# Minibinder variants against an ArpU family transcriptional regulator

The target is an ArpU family transcriptional regulator from Bacilli.

Target sequence: MTLVPEINKKETKKNARAVLSQYRRLNRISERAPIDLKSPIITDMPRSGAQNGSQDAFLEWIDAEIERDAIVAALAKLGLVSRQILYYSFCDLEKRSNYEIGRLIGGYSDKNVEKLKAIALVEFADAYKKGKLLTLKK

Starting binder sequence: SYLEEAKAMLREKIENGYVQDLAEFEEGLDNILDYVRRESEAAGDLTPGELEAVKQEIRIALGEIFQAWEAAQ

The two are predicted to dock like this:
């Protein structure tokens, strides 16, 4: 037992991954909504009851943008290498292997990326919404 | 063999704490399969069909190992 509670790295990384894994979906939703809202012809909403469905889509769009921006804000607080590793892992349009990430950043092996990603996930958890994702050991 | 190598890679990831849940297993598996593909292409030792068969064998075997490990936690 330490004098100061240690971080539960397993649970903290799990929490960070859960949030980061939503980025691509949140980004797709937030990018589509303005076009869908401006183009009624594209929207296939039923007349009756459609007002509630349309409002739900609008609220989903706003919520998605807010959550995506929270992820981006946390990433922006990280050092460059940590931010790049997480960006290519969770945010880039293409799913990147650790090997590809090492090549894109330059000078890192797939094993180094794996180790650095584990560190970056804890850093993200600390940066996200003032440390909301950190879990402490007992 | 590639299967034996893949099993060793998964064991190492579990021992070092890089695979501790399903999401980390799925990522680790993708990286192991990418490694096998790259090594096979460099060696020229498998046809495309053989590579896909080996990859499927690896998915099944590593999935069973992860499930057994997870059950033992």
């Amino acid at each position: 037992m330490t004098l100061v509670p240690e971080i539960n790295k397993k649970e903290t990384k799990k929490n960070a991954r859960a949030v980061l894994s939503q980025y691509r979906r949140l980004n797709r939703i937030s990018e589509r909504a303005p076009i869908d809202l401006k183009s009624p012809i594209i929207t296939d909403m039923p007349r009756s009851g459609a007002q509630n469905g349309s409002q739900d889509a609008f609220l989903e769009w706003i919520d998605a943008e807010i959550e995506r921006d929270a992820i981006v804000a946390a990433l922006a607080k990280l050092g460059l290498v940590s931010r790049q590793i997480l960006y290519y892992s969770f945010c880039d349009l293409e799913k990147r292997s650790n090997y590809e990430i090492g090549r894109l950043i330059g000078g890192y092996s797939d094993k180094n990326v794996e180790k650095l990603k584990a560190i970056a996930l804890v850093e993200f958890a600390d940066a996200y919404k003032k440390g909301k994702l950190l879990t402490l050991k007992k | 063999s590639y299967l034996e190598e893949a099993k060793a890679m998964l064991r190492e990831k579990i021992e070092n704490g890089y695979v501790q849940d399903l999401a980390e297993f799925e990522e680790g598996l993708d990286n192991i399969l990418d490694y096998v593909r790259r090594e096979s292409e460099a060696a020229g030792d498998l046809t495309p069909g053989e590579l896909e068969a080996v990859k499927q064998e690896i998915r099944i075997a590593l999935g069973e190992i992860f499930q057994a490990w997870e059950a033992a936690q």

Every structure and every effect on binding described here is a computed prediction, not a measurement.

## 1. Q20Y/E27Q

Put simply, Q20Y/E27Q is predicted to make the starting binder stick far less tightly. At the start, binder loop residue Q20 rests against target K10 and hydrogen-bonds to target K13, while binder E27, in helix 2, forms salt bridges with target R17 and K117. The candidate has no reliable placement on the target, and this pair alone cannot show which change is responsible. The starting design remains the current lead.

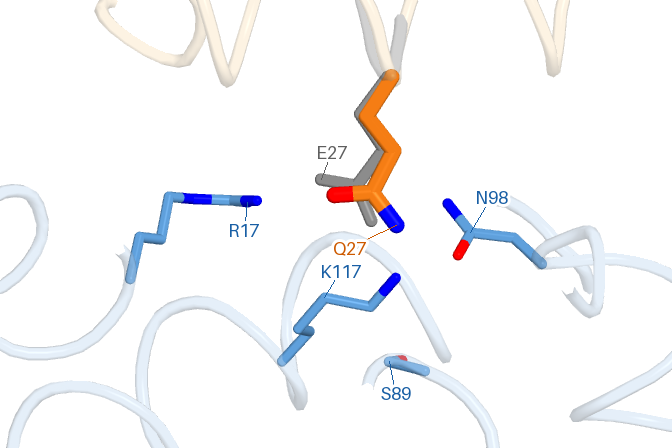
E27Q overlaid on the earlier design's pose, with the old side chain gray, the new one orange, and target R17, S89, N98 and K117 blue. Dashes in these pictures mark polar contacts in a single prediction; the text goes by what most predictions agree on, which may be fewer bonds.

## 2. Q20Y

According to the prediction, Q20Y makes the binder better at holding the target. Tyrosine gives up glutamine's hydrogen bond and lies against target K10 and K13, plausibly because a ring suits the lysines' hydrocarbon stems. The gain comes despite losses elsewhere: target K13 loses its backbone hydrogen bond with binder G17 and its salt bridge with binder E24, and binder Y18 leaves target A118. Q20Y is carried forward.

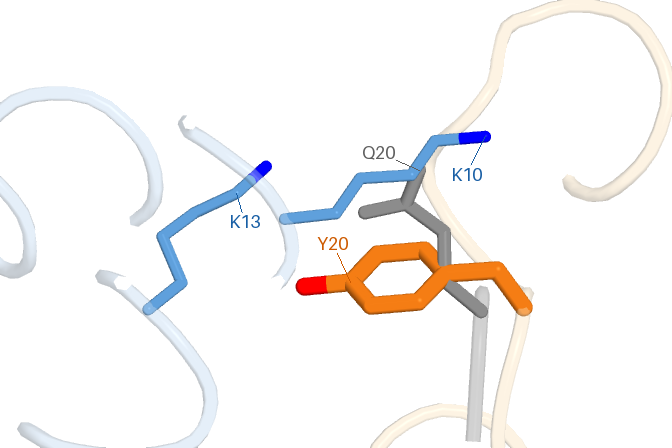
Q20Y beside target K10 and K13.

## 3. G17E/Y18F

G17E/Y18F, applied to the current lead, yields a tighter predicted binder. In the binder's loop, G17 only grazes target K10 and K13, whereas E17 lies along K10 and forms a salt bridge with it. Binder F18 sits against target E114 and K115 as the tyrosine does, so the hydroxyl appears dispensable. The new charge pair could explain the gain, but neither change is tested alone. Both join Q20Y in the current lead.

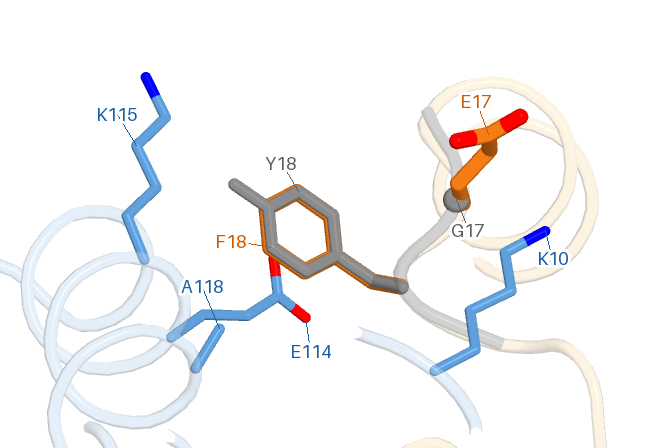
G17E and Y18F with target K10, E114, K115 and A118.

## 4. E24I/R38I

The short version for E24I/R38I: much worse binding is expected. In helix 2 of the current lead, E24 lies against target R17 and pairs with its charge, while R38 leans on target Y99. Isoleucine offers neither glutamate's charge nor arginine's reach, and either loss could be why the candidate has no dependable pose. Neither change is kept.

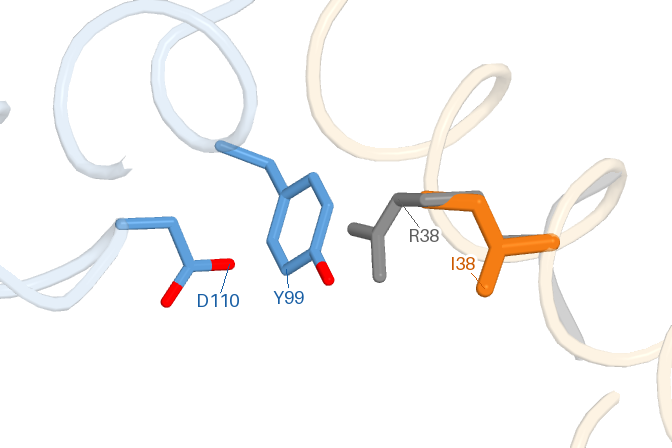
R38I overlaid on the earlier pose, near target Y99 and D110.

## 5. D34L

Put simply, D34L makes the modelled binder stick far less tightly. Binder D34, in helix 2, sits against target S97 and hydrogen-bonds to it. Leucine is similarly branched but bulkier and nonpolar, which suggests that this spot needs a polar partner for the serine. The candidate's placement is too uncertain to assign new contacts, and the current lead keeps D34.

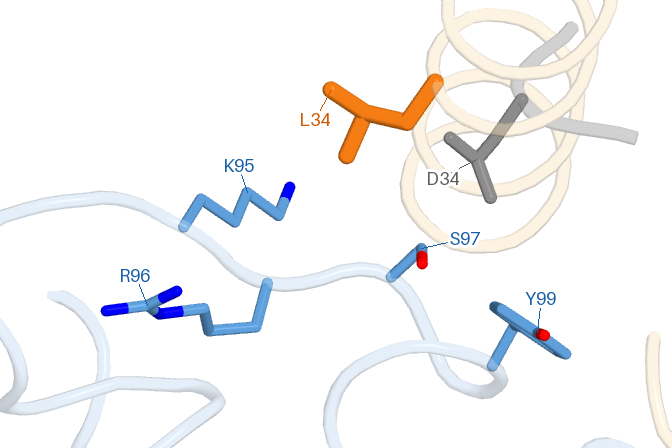
D34L among target K95, R96, S97 and Y99.

## 6. D21Y

According to the prediction, D21Y makes the binder much worse at holding the target. Binder loop residue D21 only brushes target K14, yet with tyrosine there, no convincing complex emerges. The contacts do not explain so large a drop. Aspartate may help shape the loop or attract the lysine from a distance. The change is dropped.

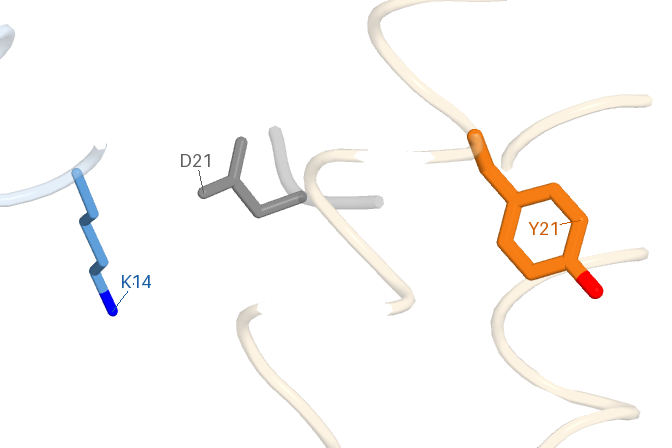
D21Y superimposed on the earlier pose, beside target K14.

## 7. D21T/E24P

Applied to the current lead, D21T/E24P yields a far looser binder in the prediction. The changes replace binder D21, at the edge of target K14, and binder E24, the salt-bridge partner of target R17. Proline could also distort helix 2. With two acids removed together and no trustworthy pose, the causes cannot be separated. The current lead stands.

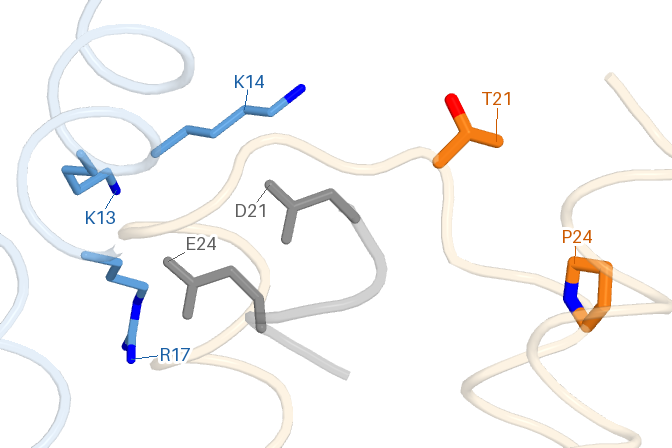
D21T and E24P overlaid on the earlier pose, with target K13, K14 and R17.

## 8. E27Q

The short version for E27Q: predicted binding is far worse. Glutamine is about the size of glutamate but neutral, so it cannot make the salt bridges from binder position 27 to target R17 and K117. The candidate finds no well-defined position on the target, suggesting that the charge itself matters. This change may also account for the result of candidate 1. The binder keeps E27.

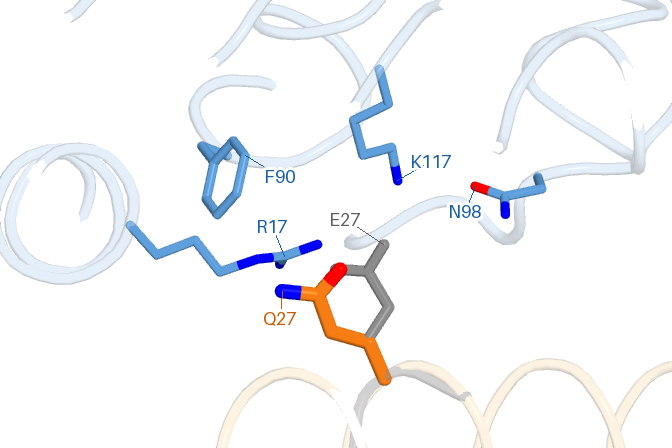
E27Q superimposed on the earlier pose, with target R17, F90, N98 and K117.

## 9. E24D

Put simply, E24D is expected to make this binder stick less tightly. Binder D24 retains the salt bridge with target R17 but, being one methylene shorter, no longer packs against it. Elsewhere, binder E17 loses its packing and salt bridge with target K10. Glutamate's reach therefore seems to matter as well as its charge, and E24 stays.

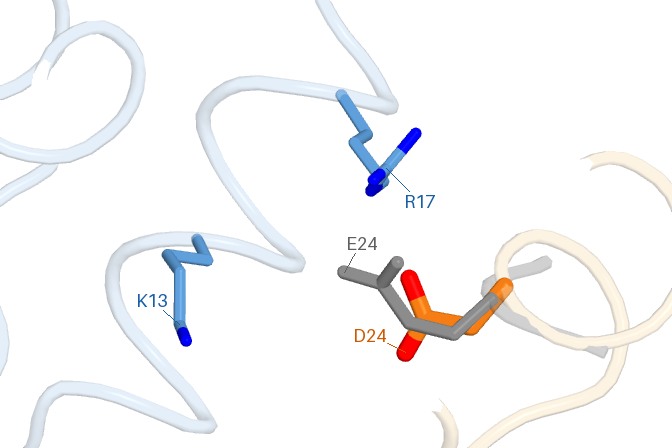
E24D beside target K13 and R17.

## 10. N31L

According to the prediction, N31L leaves the binder much worse at holding the target. Binder N31, in helix 2, nestles against target N98 and hydrogen-bonds to its backbone. Leucine cannot make that bond and may leave a polar backbone group covered without a partner, though no reliable pose is available to check this. The current lead is unchanged.

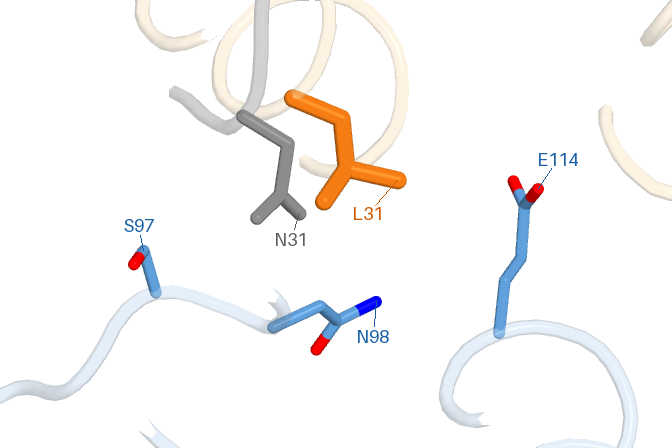
N31L with target S97, N98 and E114.

## 11. F18R/E27Y

F18R/E27Y, applied to this binder, yields far looser computed binding. In the current lead, F18 rests on target E114 and K115, and E27 pairs with target R17 and K117. The candidate cannot be placed with confidence. Losing the acid at binder position 27 is probably enough, as E27Q suggests, so little can be concluded about arginine at position 18. Both changes are discarded.

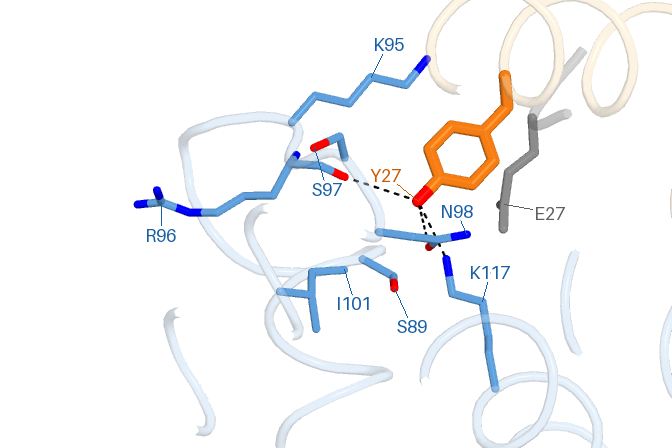
E27Y among target residues including K95, S97, N98 and K117.

## 12. D21E/D34T

The short version for D21E/D34T: much weaker binding is predicted. Glutamate preserves the binder's charge near target K14 but lengthens the side chain. Threonine can hydrogen-bond, as binder D34 does with target S97, but it is neutral and branches close to the helix backbone. The pose is unresolved and either change could be responsible. The current lead retains both aspartates.

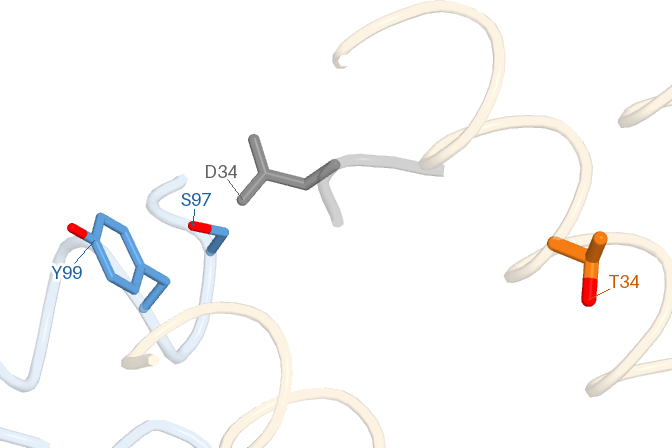
D34T overlaid on the earlier pose, beside target S97 and Y99.

## 13. E24D/R38N

Put simply, E24D/R38N makes the binder stick far less tightly in the prediction. The changes shorten the binder side chains that meet target R17 and Y99. E24D alone causes a smaller drop and still gives a defined complex, whereas this pair gives none. R38N thus appears to add to the loss, perhaps because asparagine cannot reach the ring of target Y99. Neither change is carried forward.

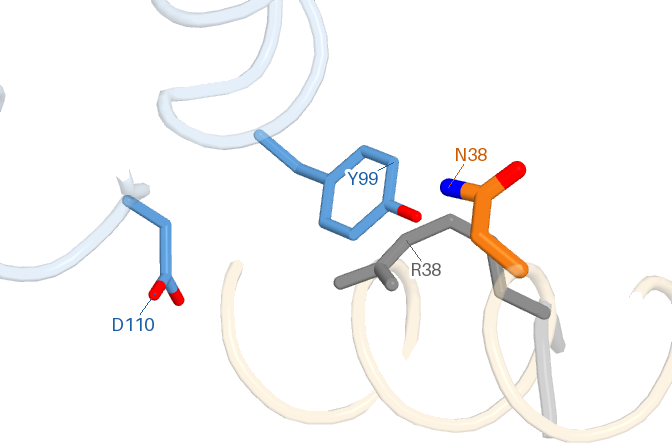
R38N near target Y99 and D110.

## 14. E24Q

According to the prediction, E24Q makes the binder far worse at holding the target. Glutamine keeps the length of binder E24 but lacks the charge that pairs with target R17, and no credible pose results. Set beside the milder loss from E24D, this suggests that charge comes first here and reach second. The current lead holds.

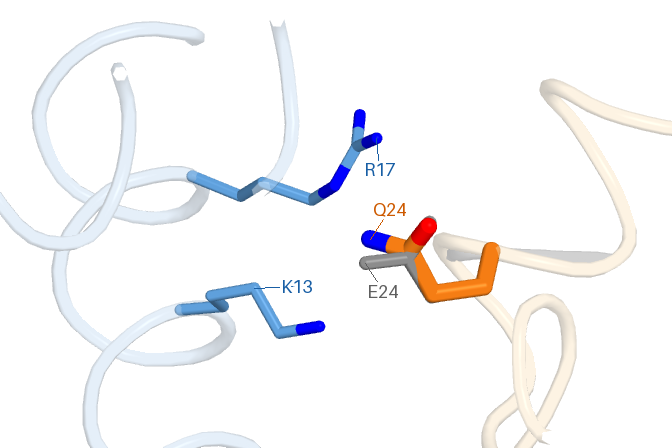
E24Q superimposed on the earlier pose, with target K13 and R17.

## 15. E17Y/N31Y

Applied to the current lead, E17Y/N31Y is predicted to yield a much looser binder. Tyrosines replace binder E17, which forms a salt bridge with target K10, and binder N31, which bonds to the backbone of target N98. Where the rings would sit is uncertain. N31L makes position 31 a reasonable suspect, but neither tyrosine is tested alone. Both are set aside.

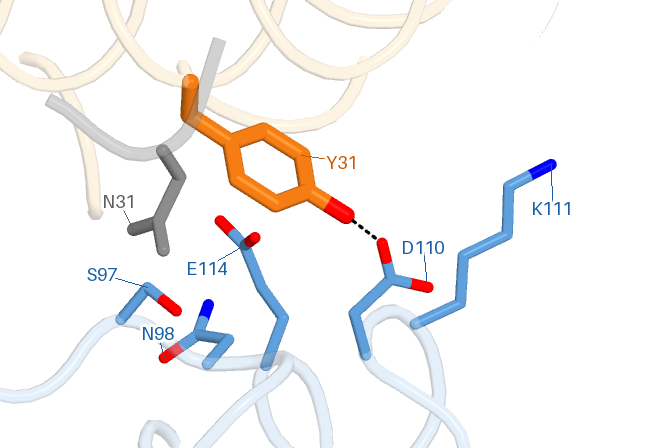
N31Y with target S97, N98, D110, K111 and E114.

## 16. D21Q

The short version for D21Q: far worse binding is expected. Binder D21 makes only glancing contact with target K14, so again the contacts do not explain why the pose becomes unreliable. Glutamine and tyrosine are both neutral and larger than aspartate, which fits a role for either charge or loop geometry. The binder keeps D21.

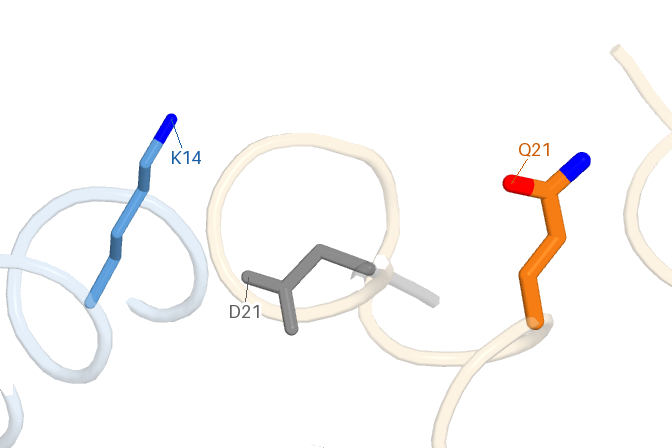
D21Q overlaid on the earlier pose, beside target K14.

## 17. Y20Q

Put simply, Y20Q is predicted to make this binder stick more tightly. In the current lead, Y20 rests only on target K10. Glutamine keeps that contact and adds a hydrogen bond to target K13, which also gains a backbone hydrogen bond with binder E17 and a salt bridge with binder E24. Binder F18 now reaches target A118, while binder E17 gives up its packing and salt bridge with target K10.

This change reverses candidate 2, so the preferred residue at binder position 20 apparently depends on its loop neighbours. With E17 and F18 present, the polar network around target K13 may be worth more than the ring. Y20Q is kept.

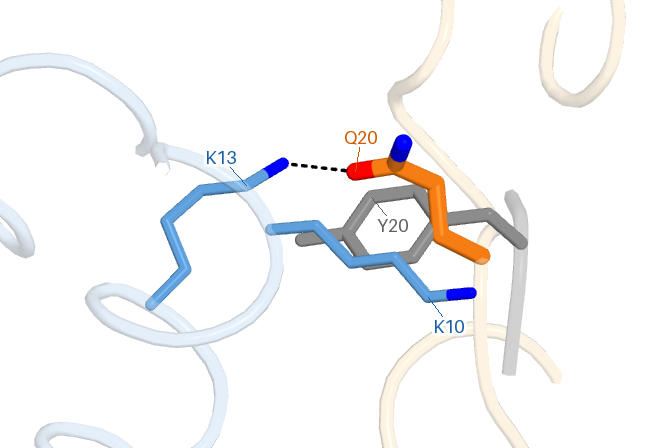
Y20Q beside target K10 and K13.

## The resulting design

Candidate 17 is the best overall. It differs from the start only by G17E/Y18F and is predicted to bind far better. Its contacts match those of the start, so they do not explain the size of the gain.

Final sequence: SYLEEAKAMLREKIENEFVQDLAEFEEGLDNILDYVRRESEAAGDLTPGELEAVKQEIRIALGEIFQAWEAAQ

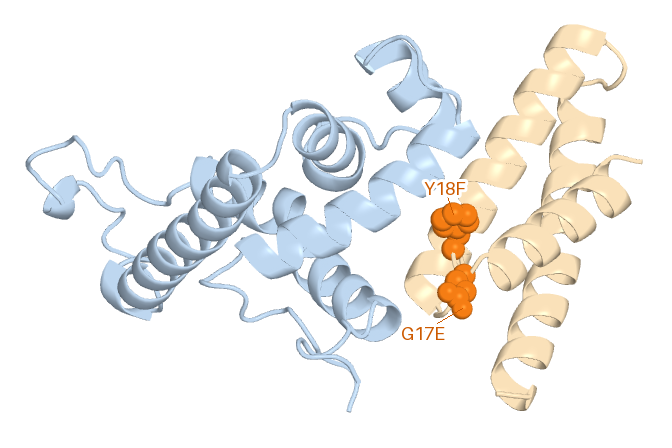
The whole final complex, with the target pale blue, the binder pale orange and the G17E and Y18F side chains as orange spheres.

## What this target wants from a binder

The site is rich in lysine and arginine, and the predictions favor acids facing it from binder helix 2: E24 against target K13 and R17, and E27 against target R17 and K117. Further along that helix, they favor short polar side chains, with N31 bonding to the backbone of target N98 and D34 to target S97, followed by a long R38 against target Y99. Salt bridges from binder E12, K13 and D30 to target K111, E114 and K95, respectively, complete the modelled helix contacts, though no candidate tests them.

In the binder's loop, the favored combination is E17, an aromatic F18 against target E114, K115 and A118, and Q20 hydrogen-bonding to target K13. Binder D21 is also preferred despite its marginal contact.

The predictions argue against neutralizing binder D21, E24 or E27, even with an amide, against shortening E24 or R38, and against putting leucine in place of the hydrogen-bonding N31 or D34. They also favor judging loop residues together, since the preference at position 20 reverses when its neighbours change.